The target is bacterial 3-oxoacyl-ACP reductase.

Target sequence: MKLASKTAIVTGAARGIGFGIAQVLAREGARVIIADRDAHGEAAAASLRESGAQALFISCNIAEKTQVEALFSQAEEAFGPVDILVNNAGINRDAMLHKLTEADWDTVIDVNLKGTFLCMQQAAIRMRERGAGRIINIASASWLGNVGQTNYSASKAGVVGMTKTACRELAKKVSR

Starting minibinder sequence: MSRVIELEPGYVARVLDQDEEGPSLLAIEAIVPGENGKEAKTVALAPGNADDPETIDLARKIMREMKRHMQ

Here is the predicted structure of the unmutated complex.
Amino acid sequence: MKLASKTAIVTGAARGIGFGIAQVLAREGARVIIADRDAHGEAAAASLRESGAQALFISCNIAEKTQVEALFSQAEEAFGPVDILVNNAGINRDAMLHKLTEADWDTVIDVNLKGTFLCMQQAAIRMRERGAGRIINIASASWLGNVGQTNYSASKAGVVGMTKTACRELAKKVSR
Amino acid sequence: MSRVIELEPGYVARVLDQDEEGPSLLAIEAIVPGENGKEAKTVALAPGNADDPETIDLARKIMREMKRHMQ
């Protein structure tokens, strides 16, 4: 399947699996937004352009609502309506339950859970209006409740819940 | 009633029914060895109509890339 004329945002795409996903989408013809707080995102986007793809880096801390709003506005300005959102960004701040600081809890929740919500919200607003679009929320292997990952596990469980609700809400708009 | 769609060897999309006319939740799972035989681990989730061929095709492409990085 070709993704020609599709615009995709991949979060956490400056490196690693997120960049690999961006490469796959670009090879399939998508116009790709590399969204990341890491400045290496520019080199990642340049790499995709060197291979013949349309790609752009947009610096974004997904835990910040205004930055996510700007991400989607800038993506639309550059490449038109966002068709695909891949929520890949995430961080770990591992500690035993009795030693986990509130700051490390908040940091993981803000990025992994709130950040996923903020991006889903902006995508849903646009996809409901257009009646089209796809969201893929990347999970991790730590759903088995690894020792020292209470905050990460909580954020993943929250993402499952949000995805279920979004599924019900988008049914009337996206599948038509 | 959940349906299973093979994406790649060792990876499936499981359609999680919601008993409504609307869309289902798509759980993308890796089938890995466990202590009591094979087990499924959720690696991605997608809202919307999981029977949509475009969504399944996208999930397959993403899973293929994730598989390369995990192995």

Every structure and outcome described here comes from a prediction model, and none was measured.

## Candidate 1: Pro47Ile

Pro47Ile is predicted to make the binder grip the target far more strongly than the starting design does. In the binder's fourth strand, Pro47 rests against target Ile135, Thr163 and Cys167. Isoleucine keeps those contacts, reaches target Ala166 and Leu170, and forms a backbone hydrogen bond with Ile135. Proline has no backbone NH to donate, so the gain probably reflects both better strand pairing and fuller nonpolar packing. The mutation is carried forward.

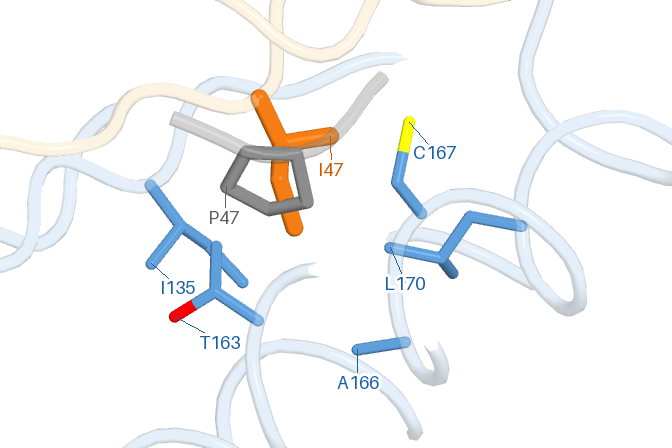
Pro47Ile, with the old side chain in gray, the new one in orange, and target Ile135, Thr163, Ala166, Cys167 and Leu170 in blue. Only one of the repeated predictions is pictured each time, with dashes for its possible hydrogen bonds; a bond that most other predictions lack is treated as absent in the text.

## Candidate 2: Gly22Glu

The computed verdict on Gly22Glu is neutral. Gly22, in the binder's third strand, only grazes target Ala171 and Val174. Glutamate makes a backbone hydrogen bond with target Lys172, while binder Pro23 loses touch with target Ala171. These changes may offset each other, and glycine stays.

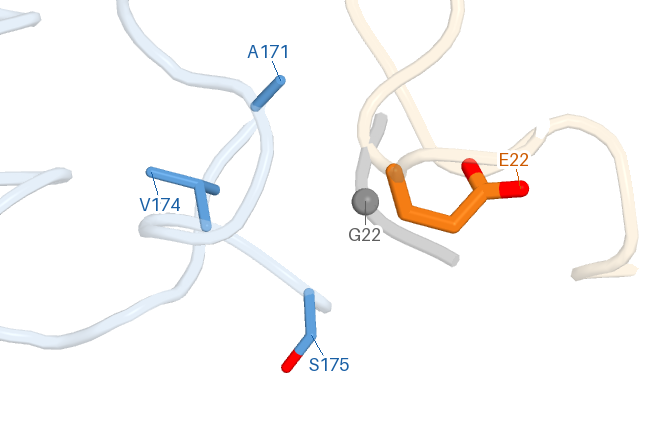
Gly22Glu beside target Ala171, Val174 and Ser175.

## Candidate 3: Leu45Val

With Leu45Val, predicted association with the target is on par with the best design so far. At this fourth-strand position, either residue pairs its backbone with target Asn137 and touches Val160 and Thr163. The smaller side chain seems sufficient, though new backbone bonds from binder Gly22 and Val43 bring no evident benefit. Leucine is retained.

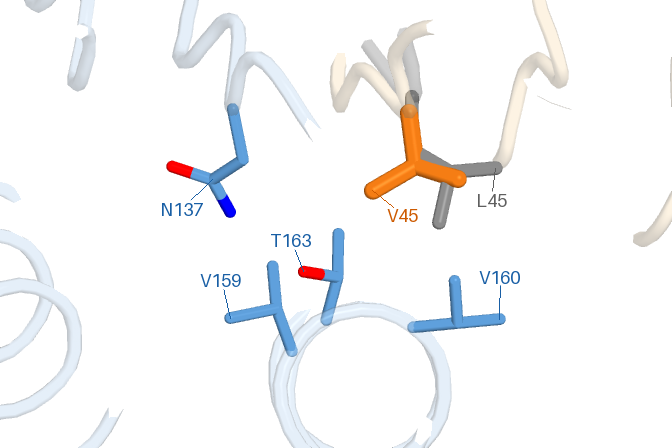
Leu45Val with target Asn137, Val159, Val160 and Thr163.

## Candidate 4: Leu58Met

Leu58Met is expected to leave binding about as strong as in the best design so far. From the binder's helix, Leu58 contacts target Ile84 and Ile136. Flexible methionine keeps Ile84 but exchanges Ile136 for target Leu3, Leu25 and Arg134, while other binder residues both gain and lose contacts. This looks like packing redistributed without net benefit, and the mutation is set aside.

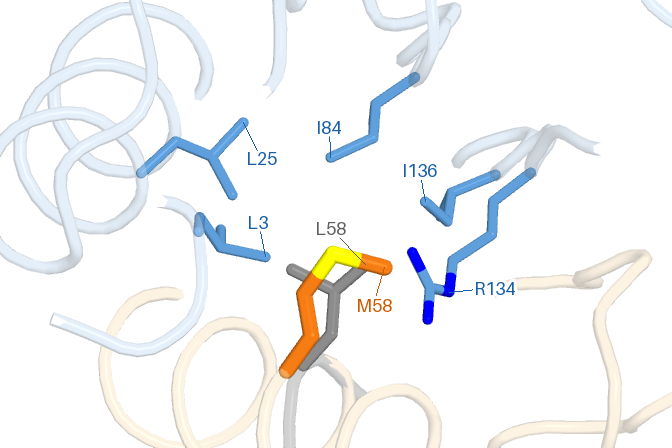
Leu58Met among target Leu3, Leu25, Ile84, Arg134 and Ile136.

## Candidate 5: Leu45His

For Leu45His, the prediction is no real change. Histidine preserves the backbone bond to target Asn137 and the contact with Val160, but gives up Thr163. A more polar ring is tolerated, perhaps because the strand pairing survives. Leucine again stays.

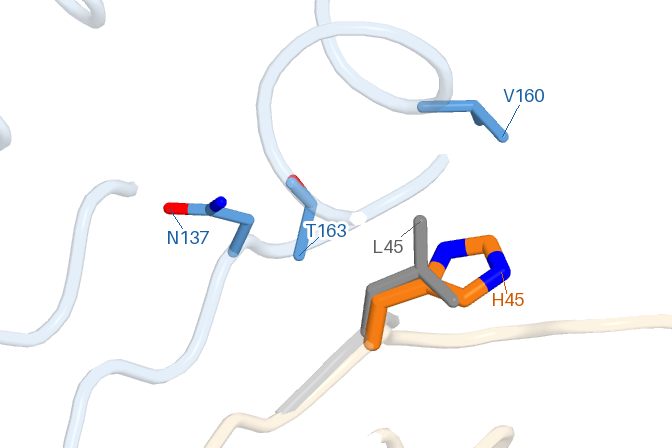
Leu45His near target Asn137, Val160 and Thr163.

## Candidate 6: Asp17Trp/Val43Met

For the binder carrying Asp17Trp/Val43Met, modelled association is favored over the best design so far. In the binder's second strand, Asp17 forms a salt bridge with target Arg168. Tryptophan instead lays its broad ring against Cys167, Arg168 and Ala171 of the target. In the fourth strand, Met43 keeps valine's backbone bond to target Ala139. The added aromatic packing is a plausible explanation, but neither mutation is tested alone, so neither can take the credit. Both are carried forward.

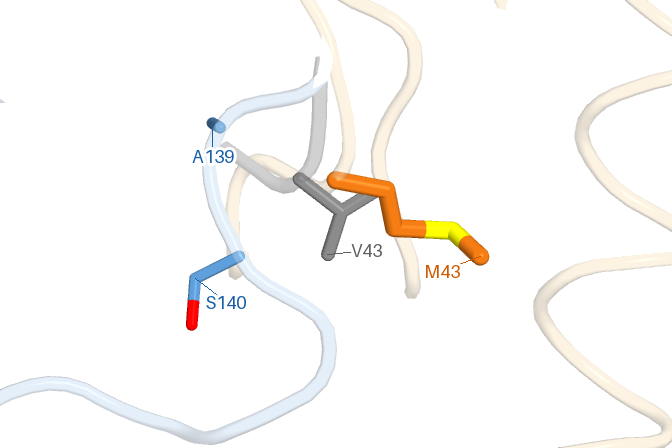
Val43Met beside target Ala139 and Ser140.

## Candidate 7: Asp57Glu

Asp57Glu is predicted to bind about as well as the best design so far. Asp57, on the binder's helix, brushes target Lys2, whereas glutamate finds no consistent partner. Lengthening the acidic side chain seems to matter little at so marginal a contact, and aspartate remains.

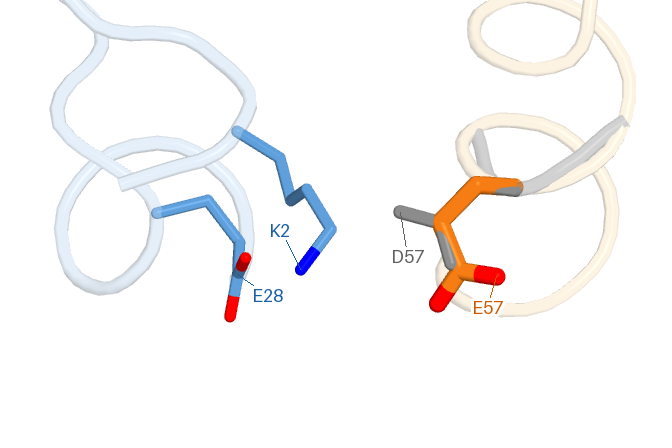
Asp57Glu with target Lys2 and Glu28.

## Candidate 8: Lys61Met

The computed verdict on Lys61Met is a gain. On the binder's helix, Lys61 lies against target Val24 and forms a salt bridge with Glu28. Methionine forfeits the charge pairing but still touches both residues and adds target Lys2 and Leu3. Elsewhere, binder Glu54 gains contact with target Lys6, and binder Lys41 leaves target Trp143. Nonpolar packing at position 61 appears to be worth more than the salt bridge, and methionine is kept.

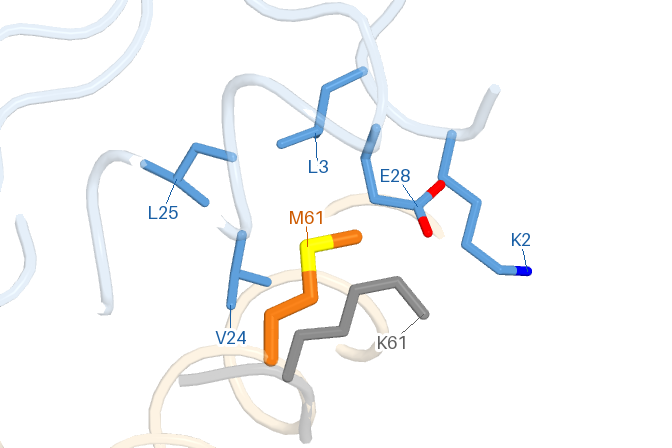
Lys61Met among target Lys2, Leu3, Val24, Leu25 and Glu28.

## Candidate 9: Pro23Leu

With Pro23Leu, predicted association is stronger than for the best design so far. In the binder's third strand, Pro23 meets target Cys167, Leu170, Ala171 and Val174. Leucine retains all but Ala171, and binder Asp19 gains a hydrogen bond to the backbone of target Lys172. Leucine's own contacts do not explain the gain, though it may fit this nonpolar patch better or relieve proline's constraint on the strand. The mutation is carried forward.

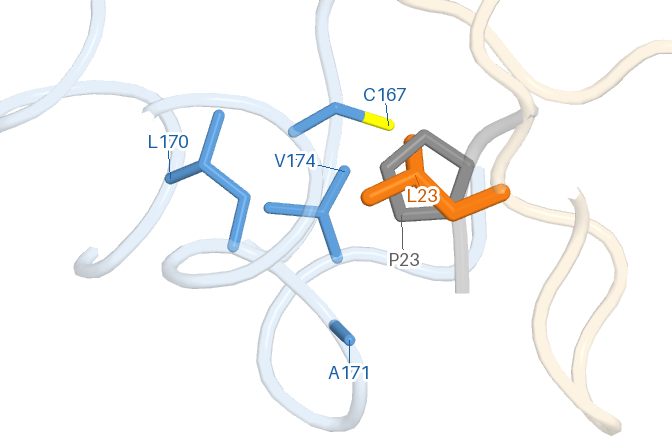
Pro23Leu with target Cys167, Leu170, Ala171 and Val174.

## Candidate 10: Met61Leu

Met61Leu is expected to match the best design so far in affinity. Leucine holds on to target Leu3, Val24 and Glu28 and drops Lys2. This suggests that nonpolar character matters more here than methionine's particular reach. Methionine stays.

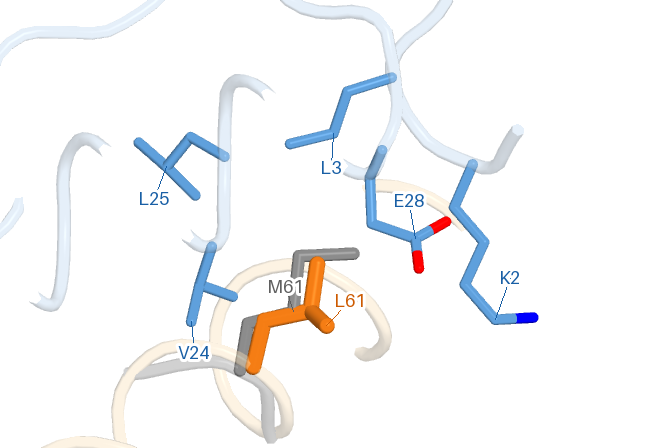
Met61Leu among target Lys2, Leu3, Val24, Leu25 and Glu28.

## Candidate 11: Trp17Phe

Trp17Phe comes out neutral in the prediction. Phenylalanine covers the same target residues as tryptophan: Cys167, Arg168 and Ala171. The larger ring and its NH seem dispensable, although this does not reveal which half of Asp17Trp/Val43Met matters. Tryptophan is retained.

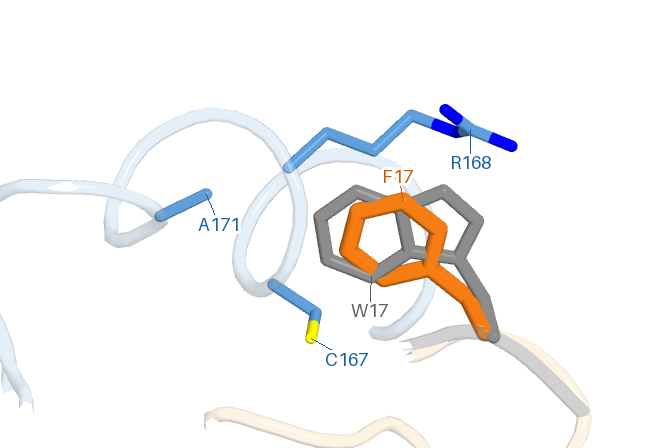
Trp17Phe beside target Cys167, Arg168 and Ala171.

## Candidate 12: Asn49Met

For the binder carrying Asn49Met, modelled association is strongly disfavored relative to the best design so far. Asn49, in the binder's fourth strand, hydrogen-bonds to the backbone of target Ser175, while methionine makes no lasting contact. Binder Trp17 and Asp19 also lose target Ala171, and Asp19 loses its bond to target Lys172. New contacts, including a salt bridge from binder Glu21 to that lysine, do not compensate. The asparagine's polar amide may help hold the whole region in position, and it stays.

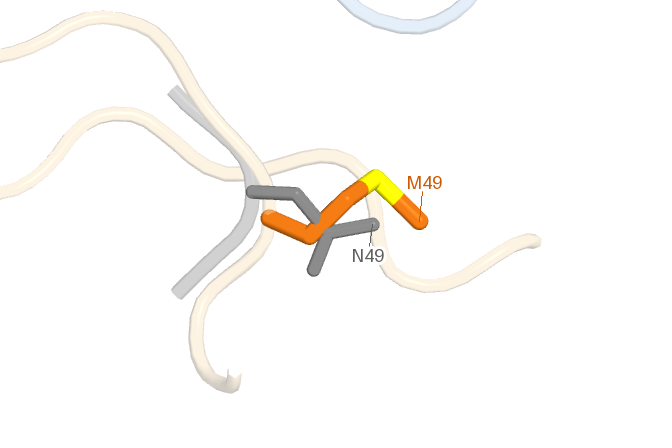
Asn49Met, with the previous binder superimposed on the new pose and no target residue near enough to be drawn.

## Candidate 13: Glu54Ile

Glu54Ile is predicted to leave affinity level with the best design so far. On the binder's helix, Glu54 touches target Leu3 and forms salt bridges with Lys6 and Arg134. Isoleucine merely skims target Lys2, Leu3 and Lys6. Those bridges may contribute little overall, as often happens when water competes for the charges. The mutation is not adopted.

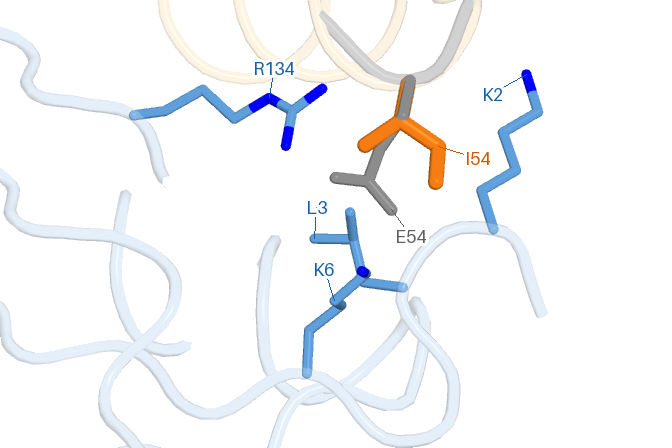
Glu54Ile with target Lys2, Leu3, Lys6 and Arg134.

## Candidate 14: Leu45Tyr

The computed verdict on Leu45Tyr is neither gain nor loss. Tyrosine keeps the backbone bond to target Asn137 and the contact with Val160, trading Thr163 for Ala139. Leucine, valine, histidine and tyrosine all share those retained interactions, which may explain why such different side chains fare alike. Leucine remains.

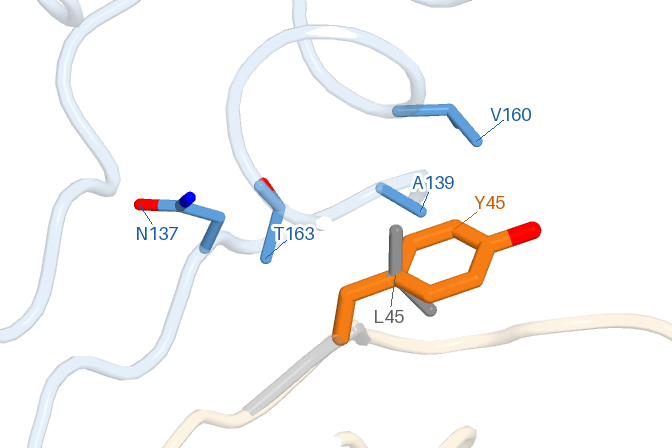
Leu45Tyr near target Asn137, Ala139, Val160 and Thr163.

## Candidate 15: Ala46Leu

With Ala46Leu, predicted association is comparable to the best design so far. In the binder's fourth strand, Ala46 only just reaches target Ile135 and Ile136, whereas leucine settles against Ile136. Other contacts come and go, and the losses include the bond from binder Asp19 to target Lys172. These shifts may cancel the extra packing, and alanine stays.

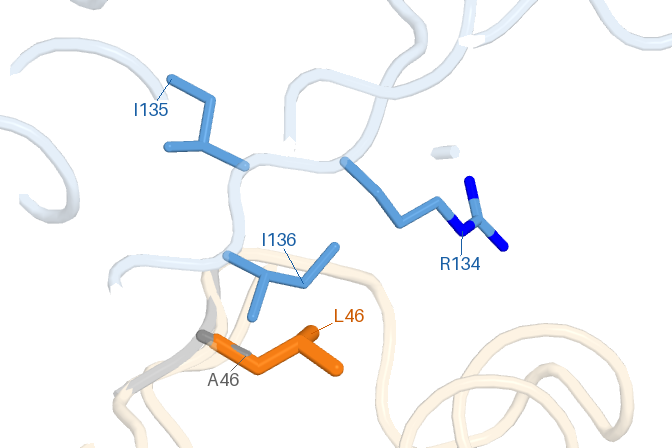
Ala46Leu beside target Arg134, Ile135 and Ile136.

## Candidate 16: Glu54Leu

Glu54Leu is expected to bind about as tightly as the best design so far. Leucine stays in contact with target Leu3 and Arg134 but cannot form glutamate's salt bridges. As with isoleucine, the result suggests that the charge here is optional. Glutamate is retained.

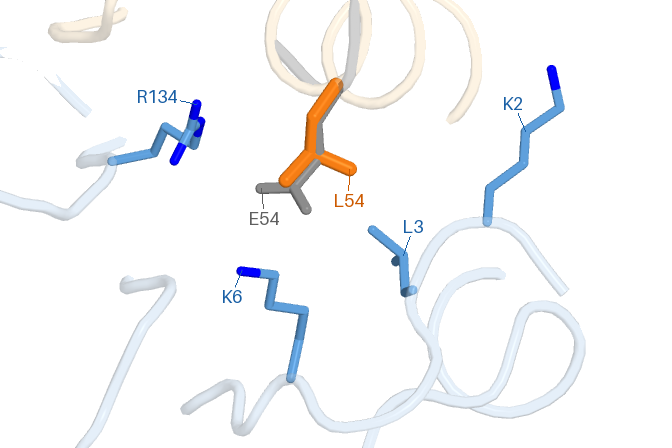
Glu54Leu with target Lys2, Leu3, Lys6 and Arg134.

## What the predictions favor

The best design overall carries Asp17Trp/Pro23Leu/Val43Met/Pro47Ile/Lys61Met. It ranks far above the start, and its interface is predicted with confidence.

Final sequence: MSRVIELEPGYVARVLWQDEEGLSLLAIEAIVPGENGKEAKTMALAIGNADDPETIDLARMIMREMKRHMQ

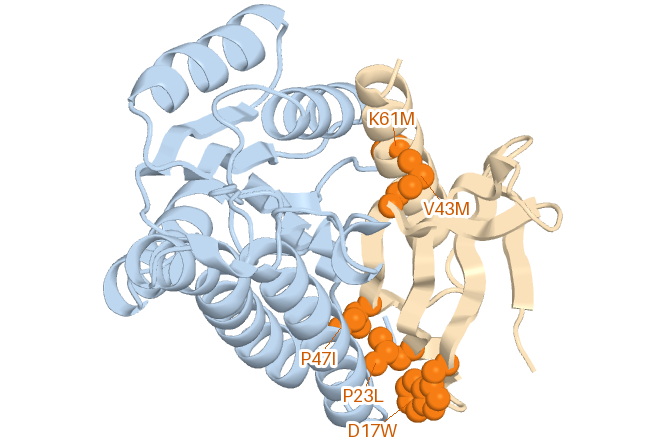
The whole final complex, with the target in pale blue, the binder in pale orange, and side chains that differ from the start as orange spheres.

The predictions favor a binder strand that pairs with the target's backbone, joining binder positions 43, 45 and 47 to target Ala139, Asn137 and Ile135. Position 47 strongly prefers nonpolar isoleucine to proline, while position 45 accepts varied side chains. At position 49, they favor asparagine, which can hydrogen-bond to target Ser175.

Beside this strand, the target surface from Cys167 to Val174 suits leucine at binder position 23. It also accommodates tryptophan or phenylalanine at position 17, both tested only alongside Met43.

On the binder's helix, position 61 favors methionine or leucine against target Leu3 and Val24. Binder Leu58, Ile62 and Met66 cover a run of target isoleucines, and binder Asp52 and Thr55 make polar contacts with target Arg134, although of these only position 58 is varied.

The predictions argue against proline at binder positions 23 and 47, lysine at 61 and, emphatically, methionine at 49. They show little to gain from extra bulk at 45 or 46, or from a nonpolar side chain at 54.